# Mutating a nanobody against the putative ferredoxin CadC

Target, the putative ferredoxin component CadC of the Sphingomonadaceae Rieske oxygenase CadABCD: MSISADDAASWHPITRSELIPEGEIFAATFGDREIAVYNVSGTFYATSNICTHAFALLSDGWLEDCVVECPLHNARFDVRDGAALASPAEGSLQCYPVRVADGVVEVSF

Starting nanobody: EVQLLESGGGLVQAGDSLRLSCAASGRTSNIRSMGWFRQAPGKEREFVAAIFISSGITYYADSVKGRFTISRDNAKNTVYLQMNSLKPEDTAIYYCAAPAVVRDRASRRPIYLEYWGQGTQVTVSS

Computed backbone of the complex, before any changes:
């Protein structure tokens, strides 16, 4: 089934791209959404900021390459697709499309 | 150091309500969220509800959605868990928890801290 173009057109500004340095995680809140934005070698990705195992913020964790480590336990995720990497338990992070428009990082949801 | 003090547990009948409190004291500035876990006899500890301090956003386990409400007193470092329509399967020890993160200023590496209360028993008789 094709993705609706109307749904993809809802772009929300996060912050200026230079305010998320390489290797850093930026936390943003939109209504009831906690979103983490990652700068992986100049490419931006976005996922849910919530690690449900420990009800902690991924933005408080550690980003190394494309892998974010959740505080308080060994859960690790690939920020590019949300895939869980370090646990036999099933799960993945909600991901959001990201773009940079006029120097502003935006996410779609 | 952070201390978490739970209160409000007890014995109730199915269908009743209870309100749990968790007061945080000490060096609370590094706490990002507060919430509740529970552990029933013979079962693993499971997540119940959380509230994020800065945003006020709340999260709930599927098993309690629509029945439990977590809230925070704006003037205090206290969170509450309002538990309505209680069922026998809600019987457990309820633990308050507060993860916190401190970053080394030089290396920027996080130091993960985990604070837990002693727990308060909730028993729901059929």
């Amino acid at each position: 089934m094709s993705i609706s173009a109307d749904d993809a057109a809802s772009w929300h500004p996060i912050t200026r791209s230079e305010l998320i340095p390489e290797g850093e995680i930026f936390a943003a809140t939109f209504g009831d959404r906690e979103i983490a934005v990652y700068n992986v070698s100049g490419t931006f990705y976005a996922t849910s900021n919530i690690c449900t195992h420990a009800f902690a913020l991924l933005s408080d964790g550690w980003l190394e390459d494309c892998v974010v480590e959740c505080p308080l336990h060994n859960a690790r995720f690939d920020v590019r697709d949300g895939a869980a990497l370090a646990s036999p338990a099933e799960g993945s992070l909600q991901c959001y499309p990201v773009r940079v428009a006029d120097g502003v990082v935006e996410v779609s949801f | 150091e952070v201390q978490l003090l739970e209160s409000g547990g007890g014995l109730v009948q199915a269908g009743d309500s209870l309100r749990l409190s968790c007061a945080a004291s000490g060096r609370t500035s590094n706490i990002r969220s507060m919430g509740w876990f529970r552990q029933a006899p013979g079962k693993e500890r499971e997540f119940v509800a959380a509230i994020f301090i800065s945003s006020g956003i709340t999260y709930y386990a599927d098993s309690v959605k629509g029945r439990f409400t977590i809230s925070r007193d704006n003037a205090k470092n206290t969170v509450y868990l309002q538990m309505n329509s209680l069922k026998p399967e809600d019987t457990a020890i309820y633990y308050c928890a507060a993860p916190a993160v401190v970053r080394d200023r030089a290396s920027r590496r996080p130091i993960y801290l985990e604070y837990w209360g002693q727990g308060t028993q909730v028993t729901v008789s059929s």

The site centers on target Phe55 and its loop neighbors. On one side lie target Asp60, Trp62, Pro71 and Leu72, facing mainly the nanobody's CDR3. On the other, the stretch from target Thr29 to Glu34 faces CDR2.

Numbering is sequential along each chain, not Kabat or IMGT, and mutations always refer to the nanobody. The structures and binding effects, however plausible, are all computed rather than measured. Each mutant is built on and compared with the best design so far, called the reference.

## The central loop and the CDR2 edge

P99R, in CDR3, is predicted to boost binding. Proline lies against target Phe55 and Leu72; arginine keeps both and also reaches target Pro71. The longer side chain probably covers more of this nonpolar patch, although nanobody Ser33 and Phe47 lose some contact with target Phe55. This mutant becomes the reference.

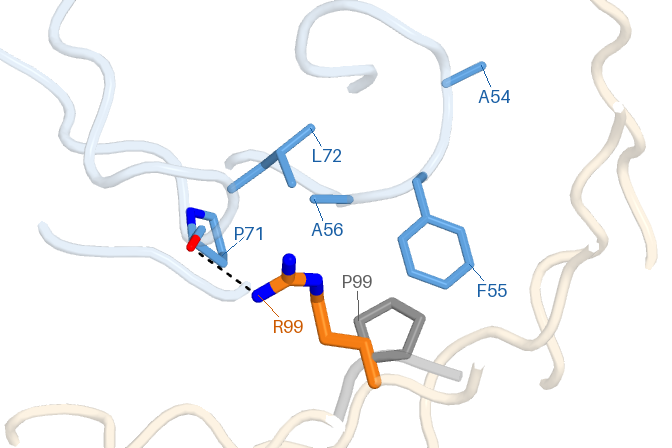
P99R near target Phe55, Pro71 and Leu72, with the old side chain gray, the new one orange and target residues blue. Throughout, dashed lines are the polar contacts of just the one model drawn; the text follows the consensus of the predictions, so the two can differ.

R32K+I57N scores above the reference and replaces it. In CDR1, lysine stays against target Asp60, though without arginine's salt bridge in this model. In CDR2, Ile57 merely rests on target Asp32, Arg33 and Glu34, whereas asparagine hydrogen-bonds to target Glu34 and the backbone of target Gly31. An amide plausibly suits this polar edge, but neither mutation is tested alone.

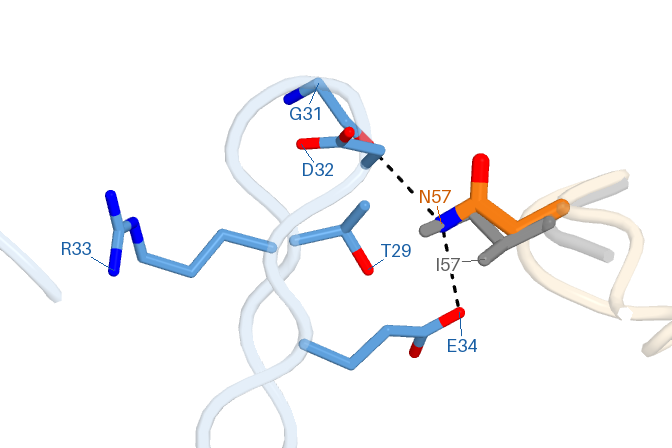
I57N beside target Gly31, Asp32, Arg33 and Glu34.

## CDR3 around target Pro71

With R108G+Y112P, both in CDR3, predicted binding diminishes sharply. Position 108 only grazes target Trp62 either way. Tyr112 contacts target Gly61 and Pro71 and hydrogen-bonds to target Glu69; proline trades all that for target Leu72. Nanobody Arg99 also loses a hydrogen bond to the target Pro71 backbone.

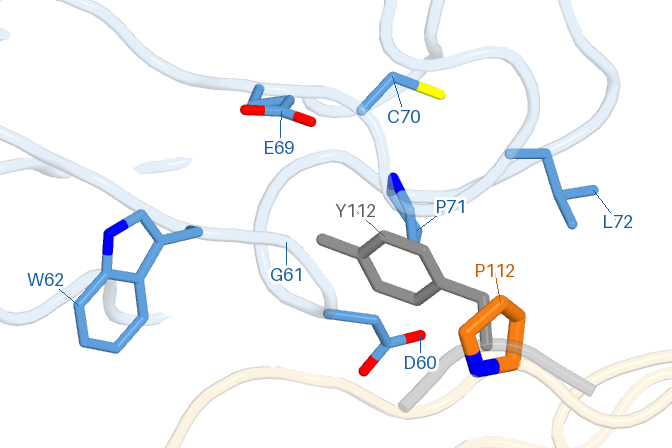
Y112P among target Gly61, Glu69, Pro71 and Leu72.

Y112P alone scores below the reference, though less severely. The same tyrosine contacts and Arg99 hydrogen bond disappear, and a new contact between nanobody Val101 and target Pro71 apparently fails to compensate. The comparison suggests that R108G adds harm of its own, perhaps by making the loop more flexible.

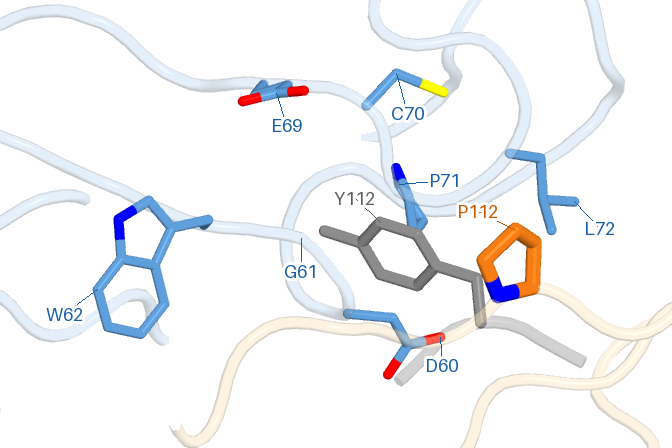
Y112P on its own, near target Glu69, Pro71 and Leu72.

N57I+R99A is predicted to diminish binding greatly. Isoleucine touches target Thr29 and Asp32 but cannot make asparagine's hydrogen bonds. Alanine retains only target Phe55, falling short of target Pro71 and Leu72. Nanobody Arg103 also loses its hydrogen bonds to the target backbone, so the damage could come from several places.

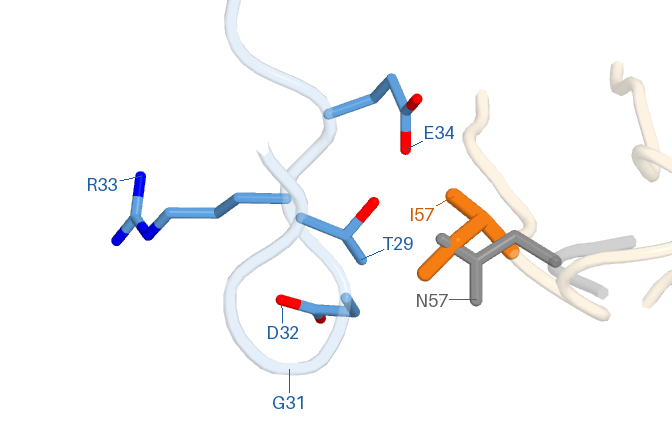
N57I beside target Thr29, Gly31, Asp32 and Glu34.

R99L+Y112P scores above the reference, and both mutations are carried forward. Leucine gives up arginine's hold on target Pro71 but fits against target Phe55, Ala56 and Leu72. Pro112 now meets target Pro71, as does nanobody Val101, although tyrosine's hydrogen bond to target Glu69 is gone.

Since Y112P alone is unfavorable, leucine evidently beats arginine at 99 when 112 is proline, perhaps because the two share the nonpolar patch well. Whether leucine would do as well beside tyrosine is untested.

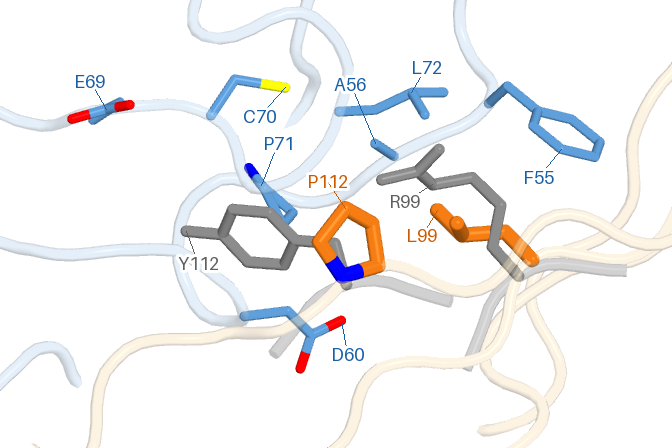
R99L+Y112P against target Phe55, Ala56, Pro71 and Leu72.

## Around target Phe55 and Trp62

F52R+P112G falls far below the reference. Phe52, in CDR2, spans target Ile50, Ala54, Phe55, Ala56 and Leu57. Arginine keeps only target Leu57 and forms a salt bridge with target Asp60, while nanobody Lys32 loses the one it makes there in the reference. Gly112 swaps ring contact with target Pro71 for a backbone hydrogen bond. The new polar interactions seem poor payment for the lost nonpolar surface.

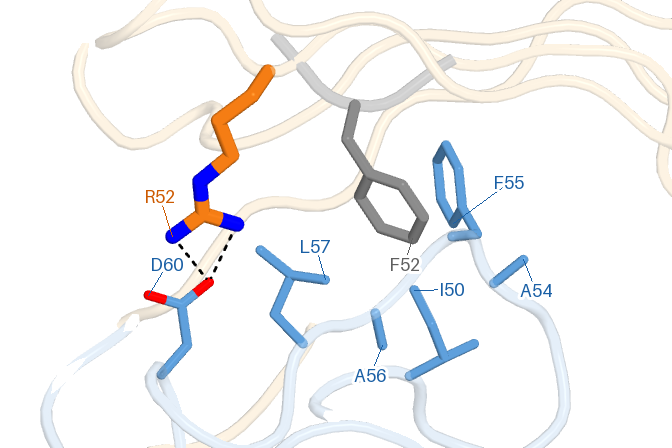
F52R near target Ile50, Phe55, Leu57 and Asp60.

S107M, in CDR3, diminishes predicted binding. Serine just brushes target Trp62, methionine finds no stable partner, and nanobody Val101 loses target Pro71. A subtle loop shift is possible, but the contacts explain little.

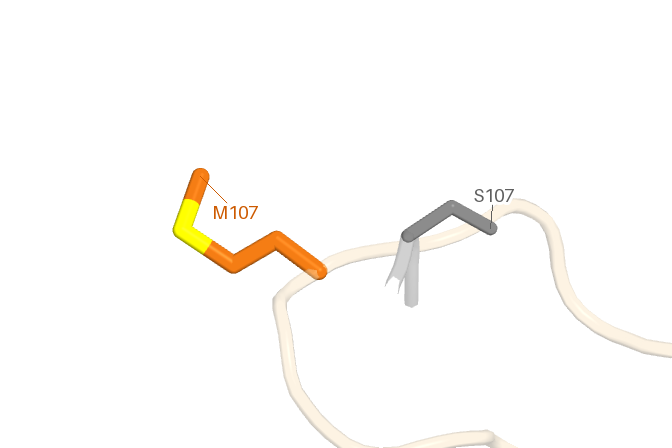
S107M, with no target residue close enough to be drawn.

G35S+Y59S also scores below the reference. Position 35, at the end of CDR1, has only marginal contact with target Phe55 before and after. In CDR2, Tyr59 covers target Ile50 and Ala54, while serine hardly reaches the latter. Losing the ring is the more visible cost, though the two effects cannot be separated.

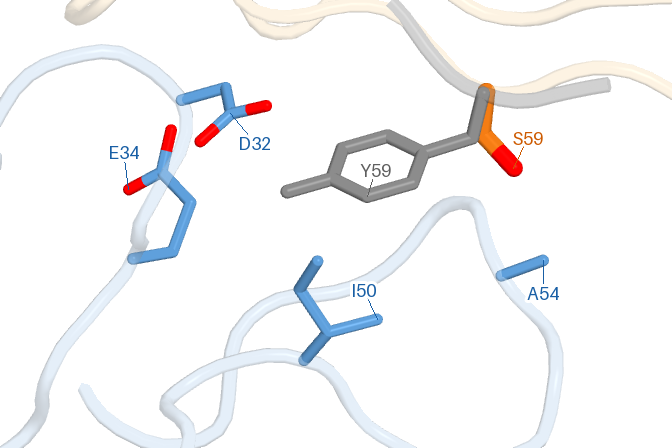
Y59S near target Ile50 and Ala54.

For F52N+P112R, the prediction is much weaker binding. No reliable bound arrangement emerges, so new contacts cannot be described. The pair puts polar side chains in place of the rings covering the target Phe55 loop and target Pro71, which may leave both patches poorly matched.

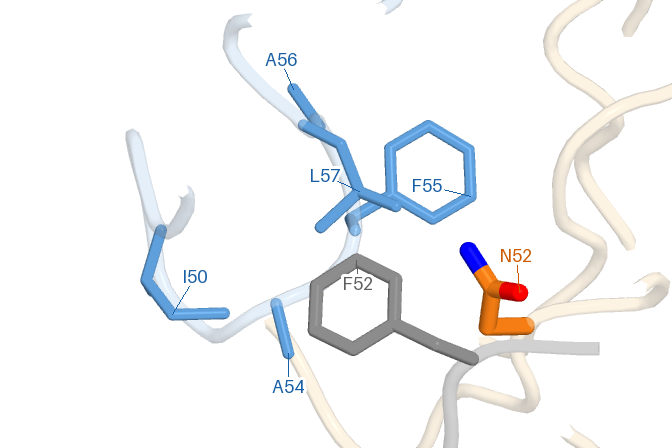
F52N with target Ile50, Ala54, Phe55, Ala56 and Leu57.

L99Q+P112T lands far below the reference. Glutamine keeps target Phe55 but loses target Ala56 and Leu72. Threonine touches target Pro71 and Leu72 and hydrogen-bonds to the former's backbone, while nanobody Glu114 gains a hydrogen bond to target His73. Here too, extra hydrogen bonds do not appear to replace a good hydrophobic fit.

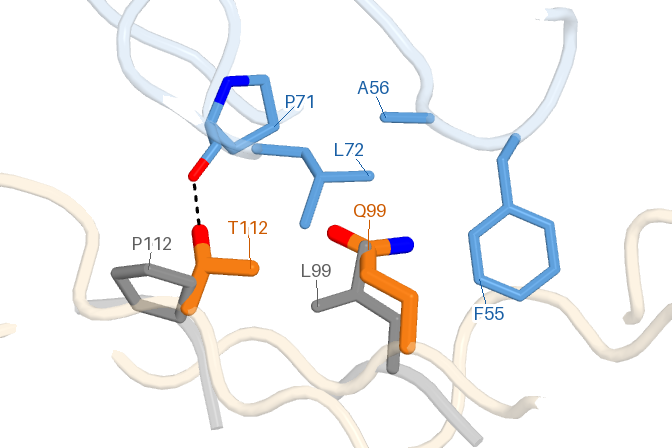
L99Q+P112T beside target Phe55, Ala56, Pro71 and Leu72.

L99W+P110F is predicted to diminish binding heavily, and the complex cannot be modelled with confidence. In the reference, Leu99 nestles by target Phe55, and CDR3's Pro110 sits against target Gly61, Trp62 and Pro71. The aromatic replacements may be too bulky, and removing proline may also reshape the loop.

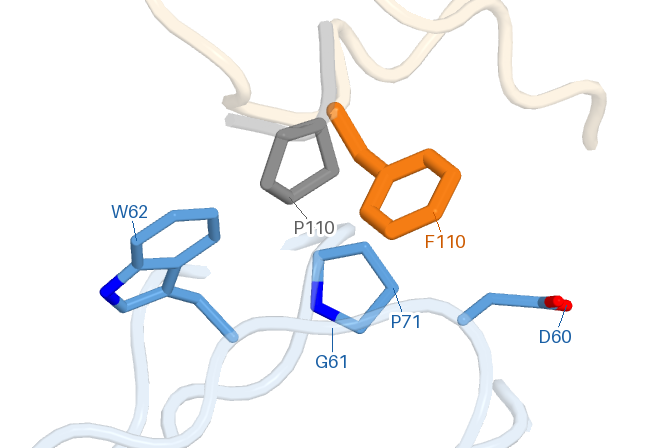
P110F near target Gly61, Trp62 and Pro71.

## The acidic residues at the rim

S55P, in CDR2, scores below the reference. Serine hydrogen-bonds to target Glu34; proline touches that residue and target Thr29 but has no donor. Nearby, nanobody Asn57 loses its hydrogen bond to target Gly31, and Tyr59 loses target Ala54, suggesting a wider disturbance of CDR2.

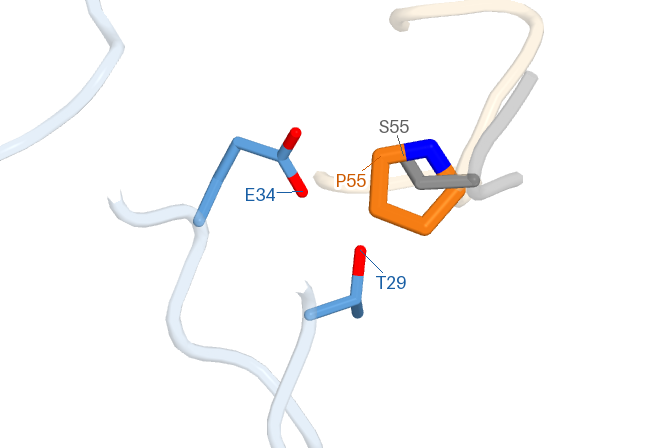
S55P beside target Thr29 and Glu34.

Predicted binding drops steeply with K32M+S55D. Methionine cannot make lysine's salt bridge and scarcely reaches target Asp60. Aspartate hydrogen-bonds to target Thr29 but puts a negative charge close to target Glu34, serine's former partner. Both mutations probably worsen the charge match.

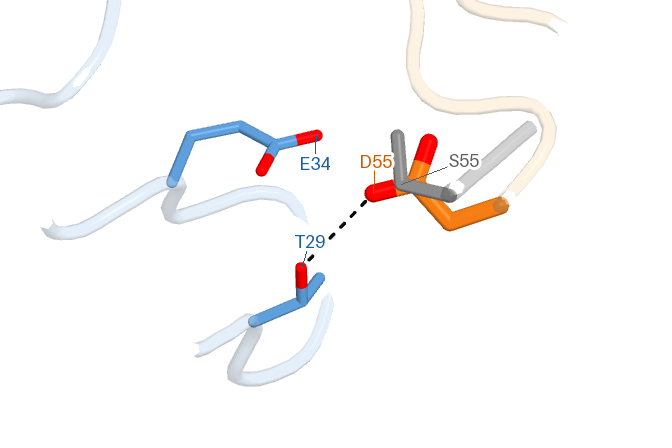
S55D near target Thr29 and Glu34.

## The pocket and its borders

K32R+L99G scores far below the reference and yields no trustworthy model of the complex. Arginine preserves the positive charge and pairs with target Asp60 in the starting design. Glycine removes the side chain that contacts target Phe55, Ala56 and Leu72, making it the likelier cause, though it is not isolated.

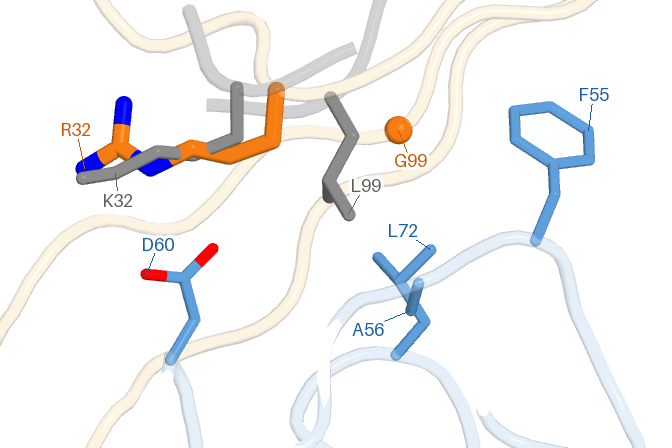
K32R+L99G with target Phe55, Ala56, Asp60 and Leu72.

G35L is predicted to diminish binding. Leucine makes hardly more contact with target Phe55 than glycine does, yet the surroundings change. Nanobody Phe47 and Tyr59 gain contact with target Phe55, while nanobody Phe37 loses it and Ser33 loses its hydrogen bond to that residue's backbone. Added bulk seems to change how the target ring sits.

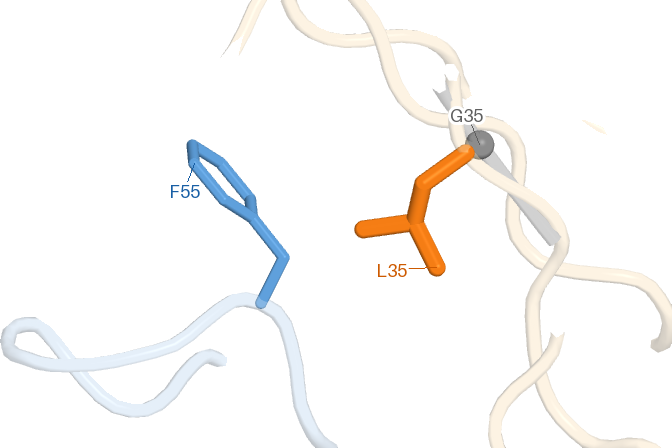
G35L near target Phe55.

L99I comes in below the reference. Isoleucine keeps target Phe55 and Leu72 but misses target Ala56, and nanobody Phe47 and Tyr59 both lose target Ala54. The two side chains are isomers, so shape probably matters: isoleucine branches closer to the backbone.

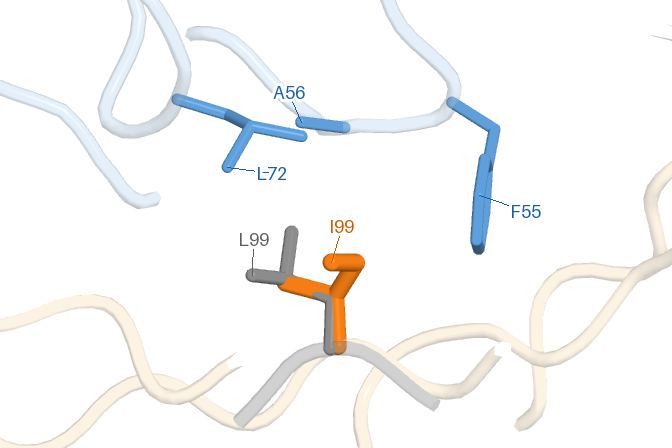
L99I against target Phe55, Ala56 and Leu72.

S55D+Y59W likewise diminishes predicted binding. Aspartate again exchanges the hydrogen bond to target Glu34 for one to target Thr29, leaving like charges close together. Tryptophan keeps target Ile50 but loses target Ala54, so the larger ring brings no evident benefit.

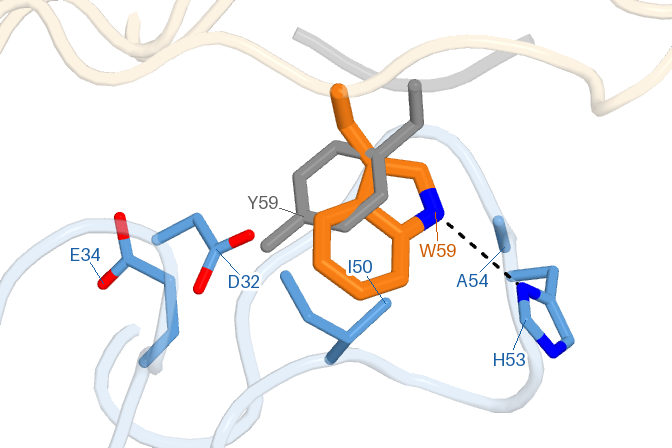
Y59W near target Ile50 and Ala54.

## What this target wants

The best design carries R32K+I57N+P99L+Y112P. It scores far above the starting nanobody, and its interface is modelled with confidence.

Final nanobody: EVQLLESGGGLVQAGDSLRLSCAASGRTSNIKSMGWFRQAPGKEREFVAAIFISSGNTYYADSVKGRFTISRDNAKNTVYLQMNSLKPEDTAIYYCAALAVVRDRASRRPIPLEYWGQGTQVTVSS

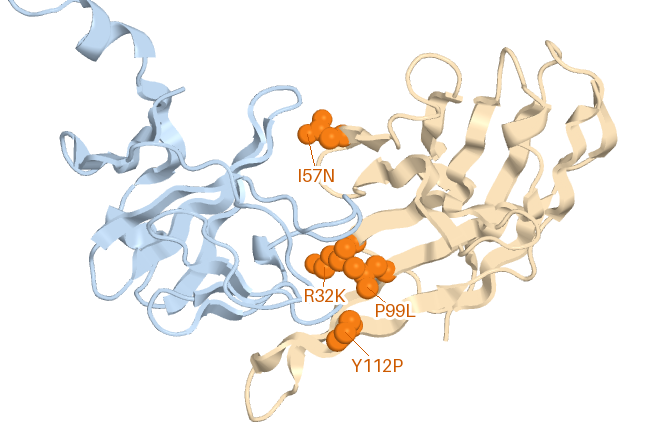
The final complex, with the target pale blue, the nanobody pale orange and side chains that differ from the start as orange spheres.

The predictions favor a fitted nonpolar pocket around target Phe55, lined by nanobody Phe37, Ala50, Phe52, Ala97 and Leu99, with Ser33 hydrogen-bonding to the target backbone. Leucine beats isoleucine at 99, and glycine beats leucine at 35. Nanobody Tyr59 covers target Ile50 and Ala54, while Pro110 and Pro112 meet target Pro71, with Pro112 favored only alongside Leu99.

At the rim, they favor a positive nanobody residue at 32 for target Asp60, and small hydrogen-bond donors, Ser55 and Asn57, for target Glu34.

On the nanobody, they argue against negative charge or proline at 55, polar replacements for Phe52, very small or very bulky residues at 99, and casual changes at 107 or 108, where direct contact is sparse. Much of this rests on paired mutations, so advice on individual positions remains an inference.